Binder design against the ATP synthase epsilon chain

The target is the ATP synthase epsilon chain from Clostridiaceae.

Target sequence: MANNIKLSILTPQKTFYVGDVKEIITRTVEGEIGILPNHTDLVAFLTPTETILVEEDGSRKKVFTSTGILNVGESEVSFMCDASEWPDEIDIQRAETAKERAEKRLKTSNNIDVKRAELSLSRALARIKTKND

Starting binder sequence: GEGDFELILPLGEEEGEDELVIVIPSILSPAGVTKLARKIFSHFKDLVKAVEEANKNPDKKERKAEIKRARQEFRRQANEAVEEAEEEARRQ

Computed backbone of the complex, before any changes:
């Protein structure tokens, strides 16, 4: 059995991460998912979250991953996401401002605005959690 | 339609910049959704490669034009993949 996963995280601007990990904890539209080596093949849609990477040495890295597609294969996992950020890349004041703006939009929104406002709130909350966790 | 899933994908670095909305039609079976998502993922890999290659070009105007073309090509490919998947699902 493989004892690691080859992980790549891609954003529209660059290859954000390539490395070997033992476990990935992330979130899809269907809920939280933990991925271990030899996970069954899966394609799912990502939602904004703090993603946890357990590296080969047992250390845990926290990374913000946003909306996208998760592709799980035999010993390889790939994230296609619209944004990904390490905690030190996150501007907490911008994230807090984005949170407040989204909360205000939700109080006054119609149907279409609600979906975009909920997404904006989800992204802001995930950034804040990733920064502060 | 109702039950469709919207994947909102900002291709630029600013919110709302060069945004692509990919609508996953509810008519698709789970297998159809998987096939579509894998096609989009493959095109996304091509986009990332093109952007990384463009970033090696020191000419700012050429670099921006190359990235814009890559984003438009990805948009075209993603929309085409959705249309093909939806049409295939309707024939079944």
């Amino acid at each position: 059995m493989a004892n690691n996963i080859k992980l790549s995280i891609l954003t529209p601007q660059k290859t954000f991460y390539v490395g070997d990990v033992k476990e990935i904890i992330t979130r899809t539209v269907e809920g939280e998912i933990g991925i271990l080596p030899n996970h069954t093949d899966l394609v799912a849609f990502l939602t904004p979250t703090e993603t946890i990477l357990v590296e080969e040495d047992g250390s845990r890295k926290k990374v913000f991953t946003s909306t996208g597609i998760l592709n799980v294969g035999e010993s390889e996992v790939s994230f296609m996401c619209d944004a990904s950020e390490w905690p030190d890349e996150i501007d907490i004041q911008r994230a807090e401002t984005a949170k407040e703006r989204a909360e205000k939009r939700l109080k006054t929104s119609n149907n279409i605005d609600v979906k975009r406002a909920e997404l904006s709130l989800s992204r802001a909350l995930a950034r804040i959690k990733t920064k502060n966790d | 339609g109702e039950g469709d899933f919207e994947l909102i994908l900002p291709l630029g670095e600013e919110e709302g910049e060069d945004e692509l909305v990919i609508v996953i039609p509810s008519i698709l079976s789970p297998a159809g959704v998987t096939k579509l998502a894998r096609k989009i993922f493959s095109h996304f890999k091509d986009l990332v490669k093109a952007v990384e290659e463009a970033n090696k070009n020191p000419d700012k105007k050429e670099r921006k034009a190359e990235i814009k073309r890559a984003r438009q090509e990805f948009r075209r490919q993603a929309n085409e993949a959705v249309e093909e998947a939806e049409e295939e699902a309707r024939r079944q």

All structures and binding outcomes described here are computed predictions, not measurements.

1. What happens when the binder's first helix takes two edits, Phe41 to Val and Val51 to Thr? Predicted binding is improved. Val41 keeps the ring's contacts with target Ile69 and Met80 but gives up Asn71, Ser78 and Phe79, while binder Arg38 gains polar links to target Asp41, Asn71 and Val72. Thr51 still lies against target Gln13 and adds a hydrogen bond to the Pro12 backbone. Either edit could be responsible, and both enter the reference, the best design so far, on which each step builds.

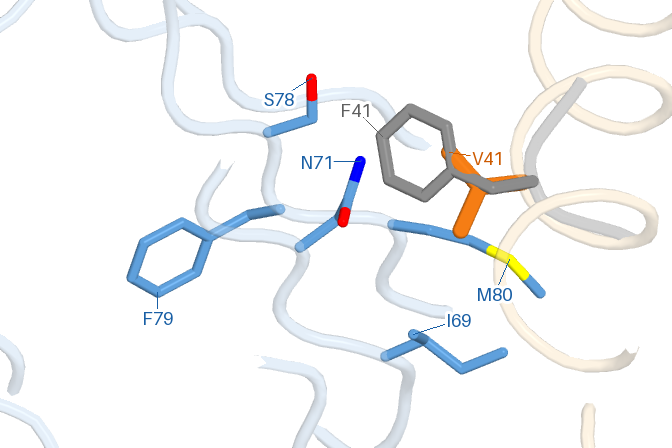
Phe41 to Val, with the old side chain gray, the new one orange, and target Ile69, Asn71, Ser78, Phe79 and Met80 blue. The close-ups each come from a single predicted structure, whose polar contacts are dashed; the text goes by what most predictions agree on, which may be fewer bonds.

2. How does the binder fare with Leu7 to Phe in its first strand and Ile40 to Ser in its first helix? It ranks far lower than the reference. Phe7 retains target Gly68 and Ile69 and adds Phe45, but Ser40 hardly reaches target Ile69 and Met80, which isoleucine covered. Uncovering this hydrophobic patch is a plausible cost, though the bulkier Phe7 may also contribute.

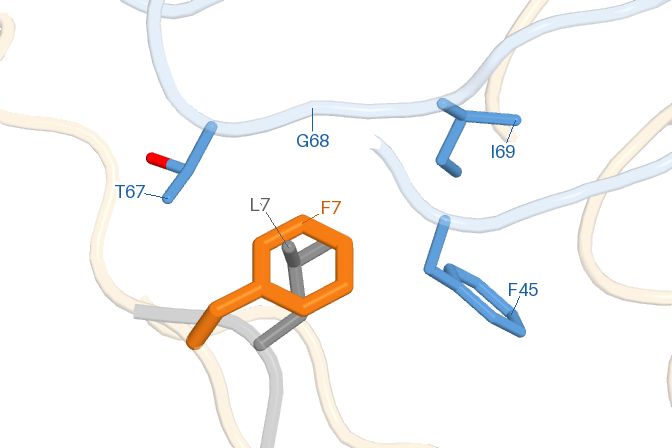
Leu7 to Phe, with target Phe45, Thr67, Gly68 and Ile69.

3. What follows from Glu19 to Asp in the binder's second strand and Phe44 to His in its first helix? The design is predicted to bind worse. The shorter Asp19 loses the salt bridge to target Arg116. His44 stays against target Leu10, Thr11 and Met80 but loses Pro12. Both the missing charge pair and a more polar ring on a largely nonpolar surface could matter.

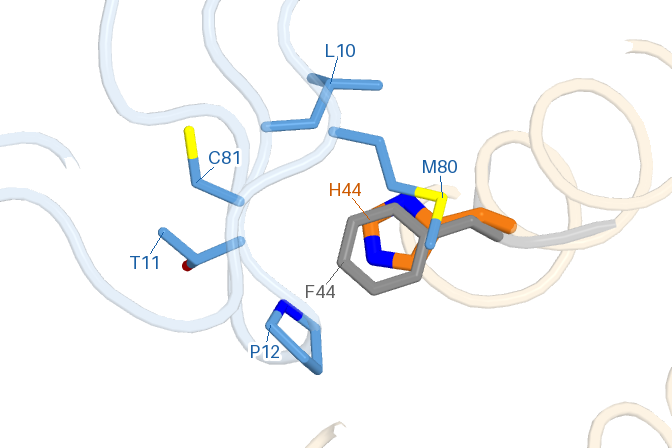
Phe44 to His, among target Leu10, Thr11, Pro12, Met80 and Cys81.

4. Where does Leu47 to Glu, in the binder's first helix, leave the design? It ranks lower. Leucine had no consistent target contact, and glutamate only grazes target Pro12. However, binder Leu11 and Glu13 both lose hold of target Gln13, so the new charge may unsettle their loop.

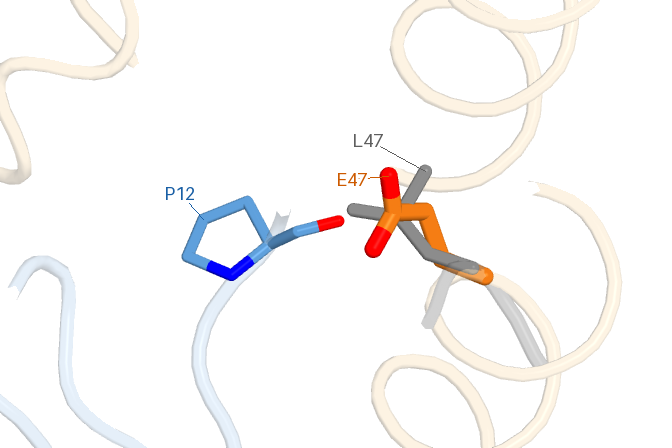
Leu47 to Glu, beside target Pro12.

5. What is the effect of Leu9 to Val in the binder's first strand? Predicted binding is greatly reduced. Leucine rested on target Met80 and Asp82, whereas valine just brushes Asp82, and binder Leu11 and Glu13 again release target Gln13. Since this edit comes alone, it suggests that position 9 needs more reach than a short, beta-branched side chain offers.

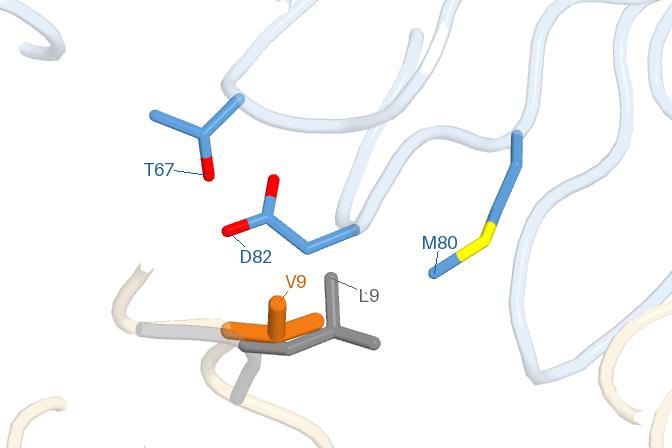
Leu9 to Val, with target Thr67, Met80 and Asp82.

6. How do Leu9 to Thr and, in the adjoining binder loop, Leu11 to Glu work together? The result is expected to be a much weaker binder. In a shifted pose, Thr9 trades leucine's packing for hydrogen bonds to target Asp82 and Arg123. Glu11 leaves target Pro12 and Gln13 and forms salt bridges with Arg123 and Arg127. These polar links apparently cannot replace the original packing and the backbone bond to Gln13.

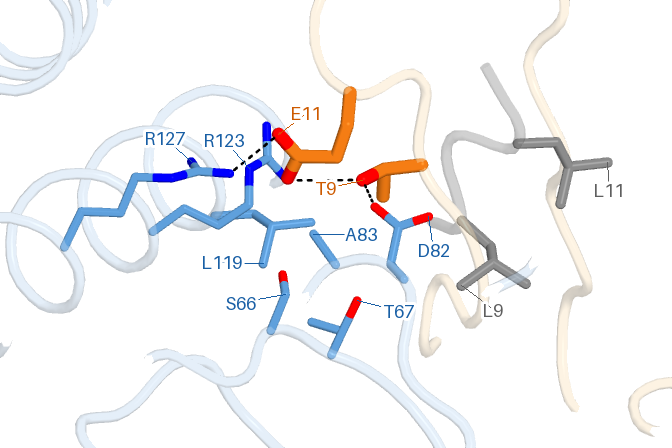
Leu9 to Thr and Leu11 to Glu, with the old binder overlaid on the new pose near target Asp82, Ala83, Arg123 and Arg127.

7. Does anything change with Gly3 to Ser near the binder's N terminus and Glu86 to Arg in its second helix? Predicted binding is essentially unchanged, and neither edit is kept. Neither position engages the target consistently, before or after. Binder Arg38 loses its salt bridge to target Asp41, which hints that this pair is dispensable.

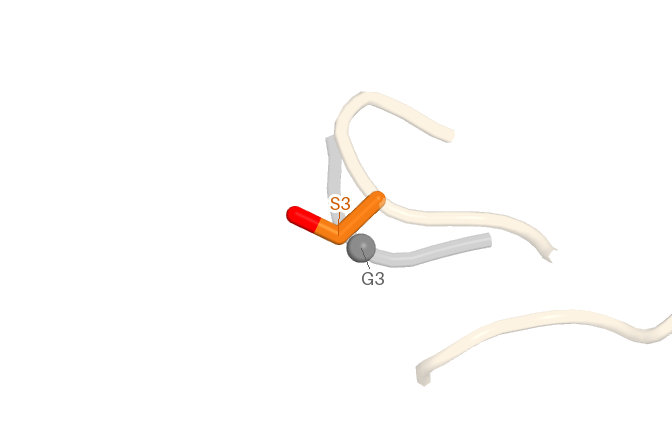
Gly3 to Ser, with no target residue near enough to draw.

8. What comes of Glu15 to Ala in a binder loop and Ile24 to Lys in the second strand? The design ranks far lower. Ala15 gives up a hydrogen bond to target Ser120 and a salt bridge to Arg123, while Lys24 loses isoleucine's contact with target Phe45. A charged side chain is probably a poor partner for that aromatic surface, but this step cannot separate the two edits.

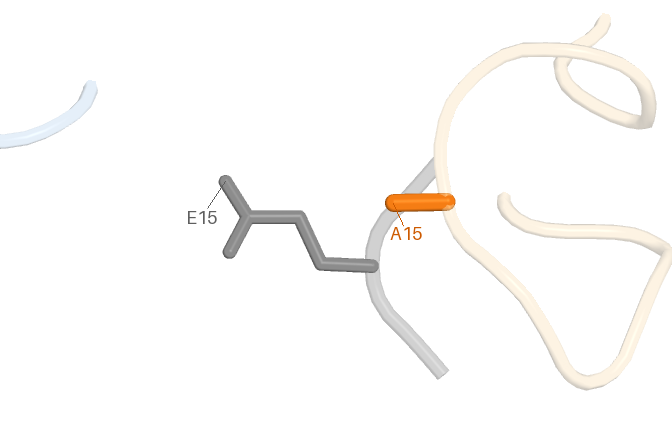
Glu15 to Ala, with the old binder overlaid on the new pose and no target residue within drawing range.

9. How do Thr34 to Gln and Lys45 to Val, both in the binder's first helix, compare with the reference? The design ranks about level, so the reference stands. Position 34 still meets target Val43. Val45 keeps target Leu10 but cannot form lysine's salt bridge with Glu76, suggesting that this charge pair is not essential.

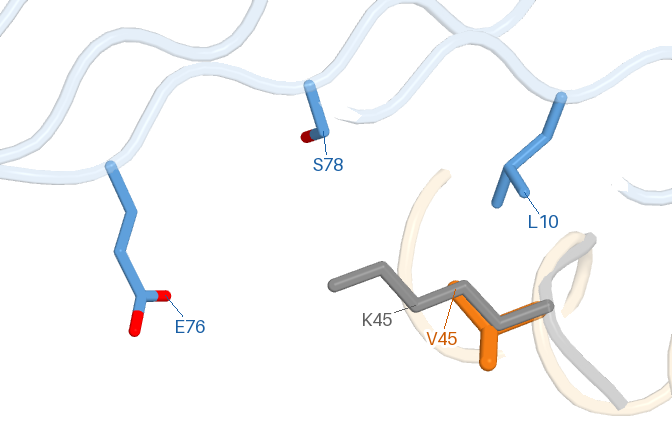
Lys45 to Val, with target Leu10, Glu76 and Ser78.

10. What does Pro10 to Asn do at the end of the binder's first strand? The design is predicted to bind better and becomes the reference. Proline simply leaned on target Asp82, whereas Asn10 makes a backbone hydrogen bond to it. Proline has no amide hydrogen to donate, so freeing the backbone is a likely explanation. Binder Gly12 also gains a backbone bond to target Gln13, and binder Leu9 exchanges target Met80 for Thr67.

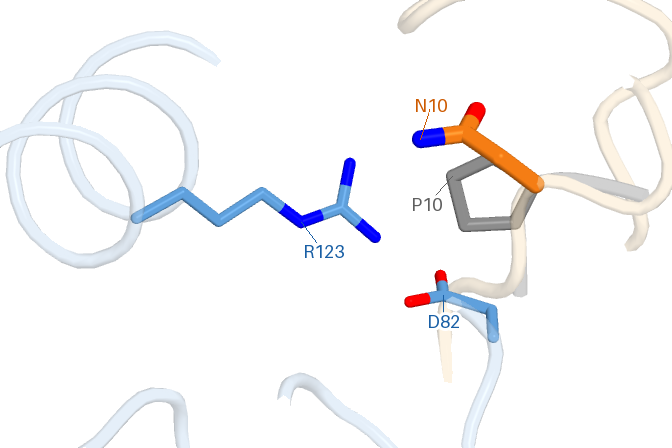
Pro10 to Asn, near target Asp82 and Arg123.

11. What if the binder takes Leu7 to Glu in its first strand and Leu11 to Phe in the following loop? Predicted binding is sharply reduced. The pose moves, and Glu7 keeps target Phe45 but loses Gly68 and Ile69, a nonpolar surface unlikely to welcome a carboxylate. Phe11 spreads over target Pro12, Met80 and their neighbors, yet forfeits the backbone bond to Gln13. Either edit could drive the rearrangement.

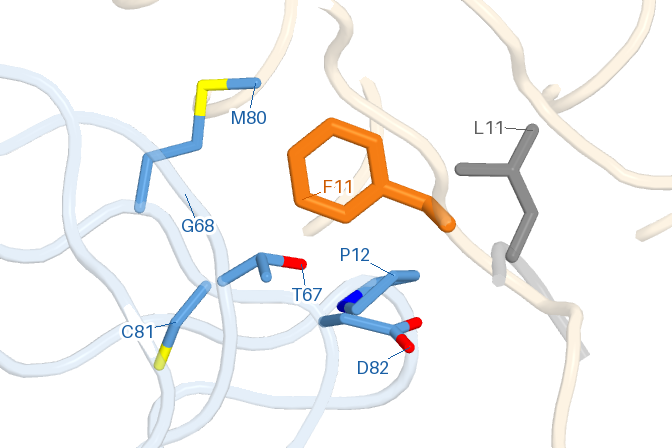
Leu11 to Phe, among target Pro12, Thr67, Gly68, Met80, Cys81 and Asp82.

12. How does the design respond to Glu14 to Asp and Glu17 to Asp in the loop between the binder's strands? It ranks about the same, and the edits are set aside. Asp14 preserves the salt bridge to target Arg94, so either acid seems long enough. Position 17 has no lasting target contact in either form.

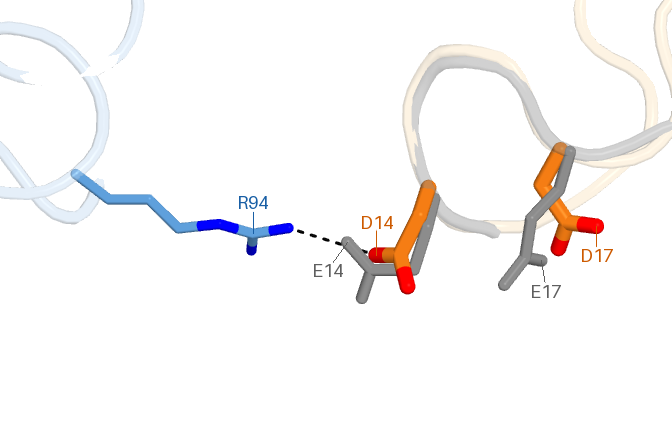
Glu14 to Asp and Glu17 to Asp, with target Arg94.

13. What results from Ile27 to Leu in the loop before the binder's first helix? Predicted binding holds steady, and the reference keeps isoleucine. Neither residue settles against the target, so exchanging these similar hydrophobic side chains presumably has little to disturb.

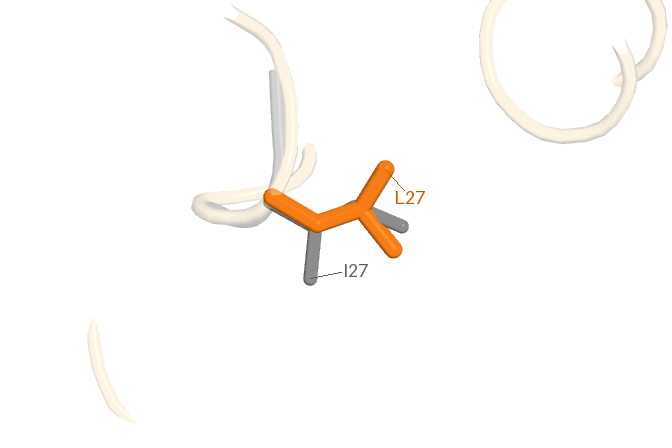
Ile27 to Leu, with no target residue close enough to show.

14. Where do Ile8 to Met in the binder's first strand and Leu11 to Gly in its loop place the design? It is expected to be a weaker binder. Met8 keeps target Leu119 and adds Arg116 and a backbone bond to Thr67. Binder positions 11 and 12, however, both lose their backbone bonds to target Gln13. Glycine may leave the loop too flexible, although a cost from methionine cannot be excluded.

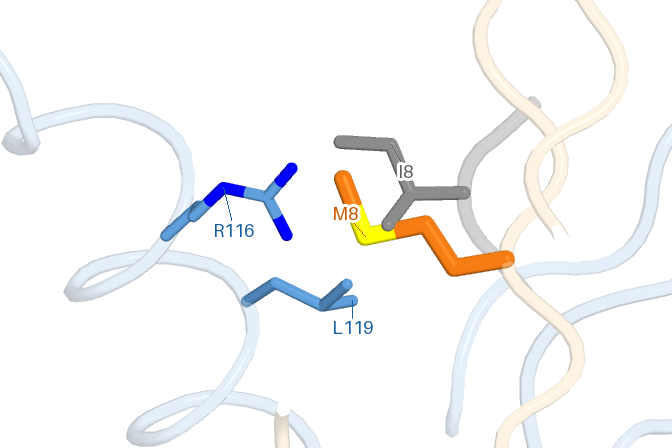
Ile8 to Met, beside target Arg116 and Leu119.

15. What is the outcome of Phe5 to Tyr and Leu9 to Arg, both in the binder's first strand? The pair ranks lower. Tyr5 meets target Val29 and Phe45 just as phenylalanine did. Arg9 gains a salt bridge to target Asp82 but loses Thr67. This partly nonpolar site may suit an uncharged residue better, though the tyrosine hydroxyl is not tested separately.

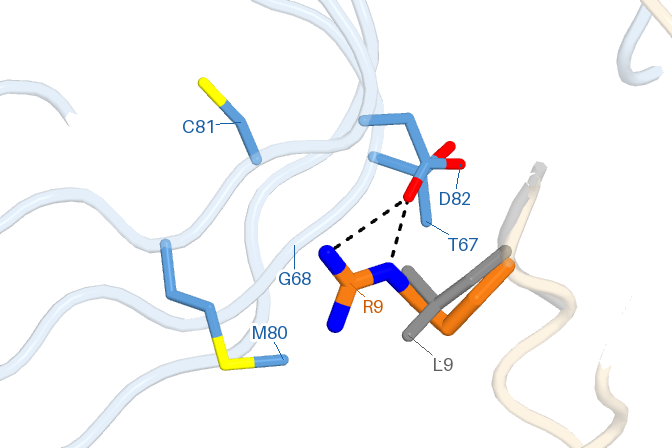
Leu9 to Arg, with target Thr67, Gly68, Met80, Cys81 and Asp82.

16. How does Glu15 to Leu in the binder's loop turn out? Predicted binding is about the same, so the reference retains glutamate. Leucine gives up the hydrogen bond to target Ser120 and lies against Arg123 instead. An acid seems optional here, which points toward Ile24 to Lys as the larger cost in step 8 without proving it.

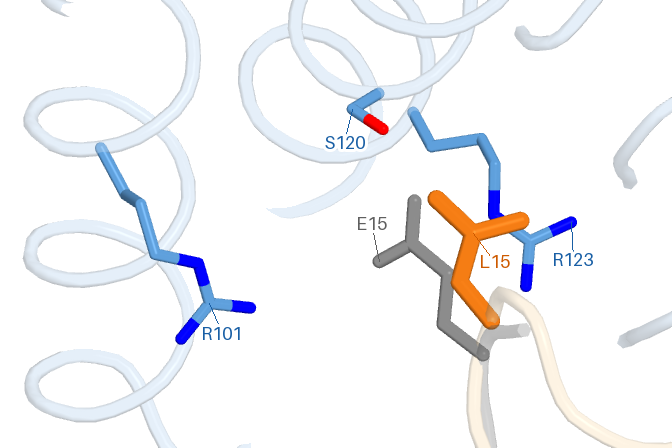
Glu15 to Leu, near target Arg101, Ser120 and Arg123.

17. What happens with Asn10 to Trp in the binder's first strand and Val41 to Phe in its first helix? The design ranks roughly level and is not adopted. Trp10 keeps the backbone bond to target Asp82 and adds contacts with Leu119 and Arg123, consistent with the backbone being what matters here. Phe41 regains target Asn71, Ser78 and Phe79. The edits might offset each other, or valine may have contributed little in step 1.

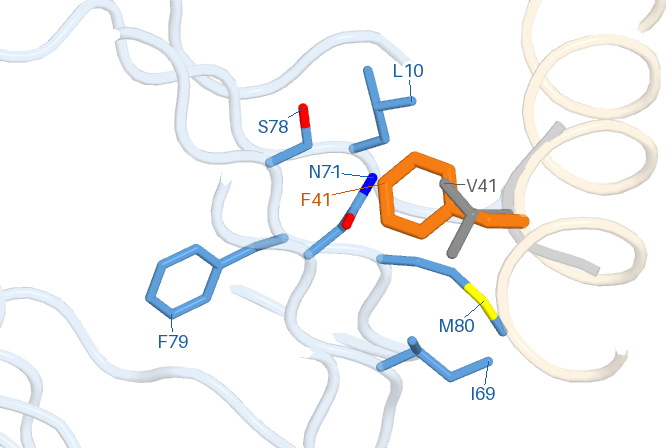
Val41 to Phe, among target Leu10, Ile69, Asn71, Ser78, Phe79 and Met80.

18. What do Leu9 to Phe in the binder's first strand and Asn55 to Thr in its first helix bring? Predicted binding is little changed, and the reference stays. Phe9 keeps target Thr67 and Asp82 and extends to Pro12, Gly68, Met80 and Cys81, while Thr55 loses a faint contact with target Gln13. A large hydrophobic residue appears to fit at position 9, but the contacts do not explain why it brings no gain.

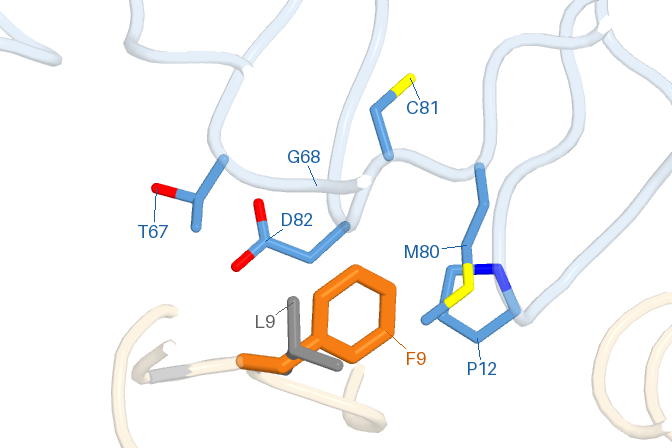
Leu9 to Phe, with target Pro12, Thr67, Gly68, Met80, Cys81 and Asp82.

The best design overall is the reference from step 10, which carries Pro10 to Asn, Phe41 to Val and Val51 to Thr. It ranks far higher than the starting binder, and its interface is predicted with confidence.

Final binder sequence: GEGDFELILNLGEEEGEDELVIVIPSILSPAGVTKLARKIVSHFKDLVKATEEANKNPDKKERKAEIKRARQEFRRQANEAVEEAEEEARRQ

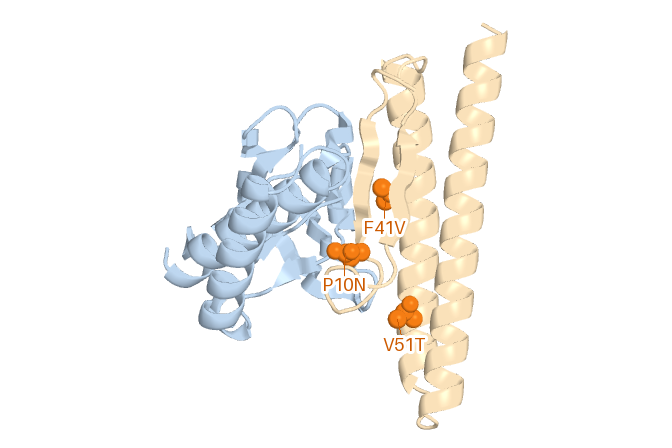
The final complex, with the target pale blue, the binder pale orange, and side chains that differ from the start as orange spheres.

For this target, the predictions favor hydrophobic packing combined with backbone hydrogen bonds. Binder Phe5, Leu7, Ile24 and Val33 gather around target Phe45, binder Ile40 and Val41 cover target Ile69 and Met80, and binder Phe44 reaches target Leu10 through Pro12. Binder position 9 does best with a sizeable nonpolar side chain, leucine or phenylalanine.

The favored designs also have a residue at binder position 10 whose backbone can bond to target Asp82, and they keep binder Leu11 bonded to target Gln13. Nearby, the polar side chains of binder Thr51 and Glu52 bond to target Pro12 and Thr15. Acids at binder positions 6, 14 and 19 pair with target Lys115, Arg94 and Arg116, respectively, with aspartate reaching from 14 but not from 19. Binder positions 15, 34 and 45 appear more tolerant.

Single edits argue against valine at binder position 9, proline at 10 and glutamate at 47. With less certainty, paired edits argue against polar or charged residues at 7, 9, 24, 40 and 44, and against replacing Leu11. Extra salt bridges do not improve predicted binding in designs that give up hydrophobic packing or the backbone bonds to target Gln13.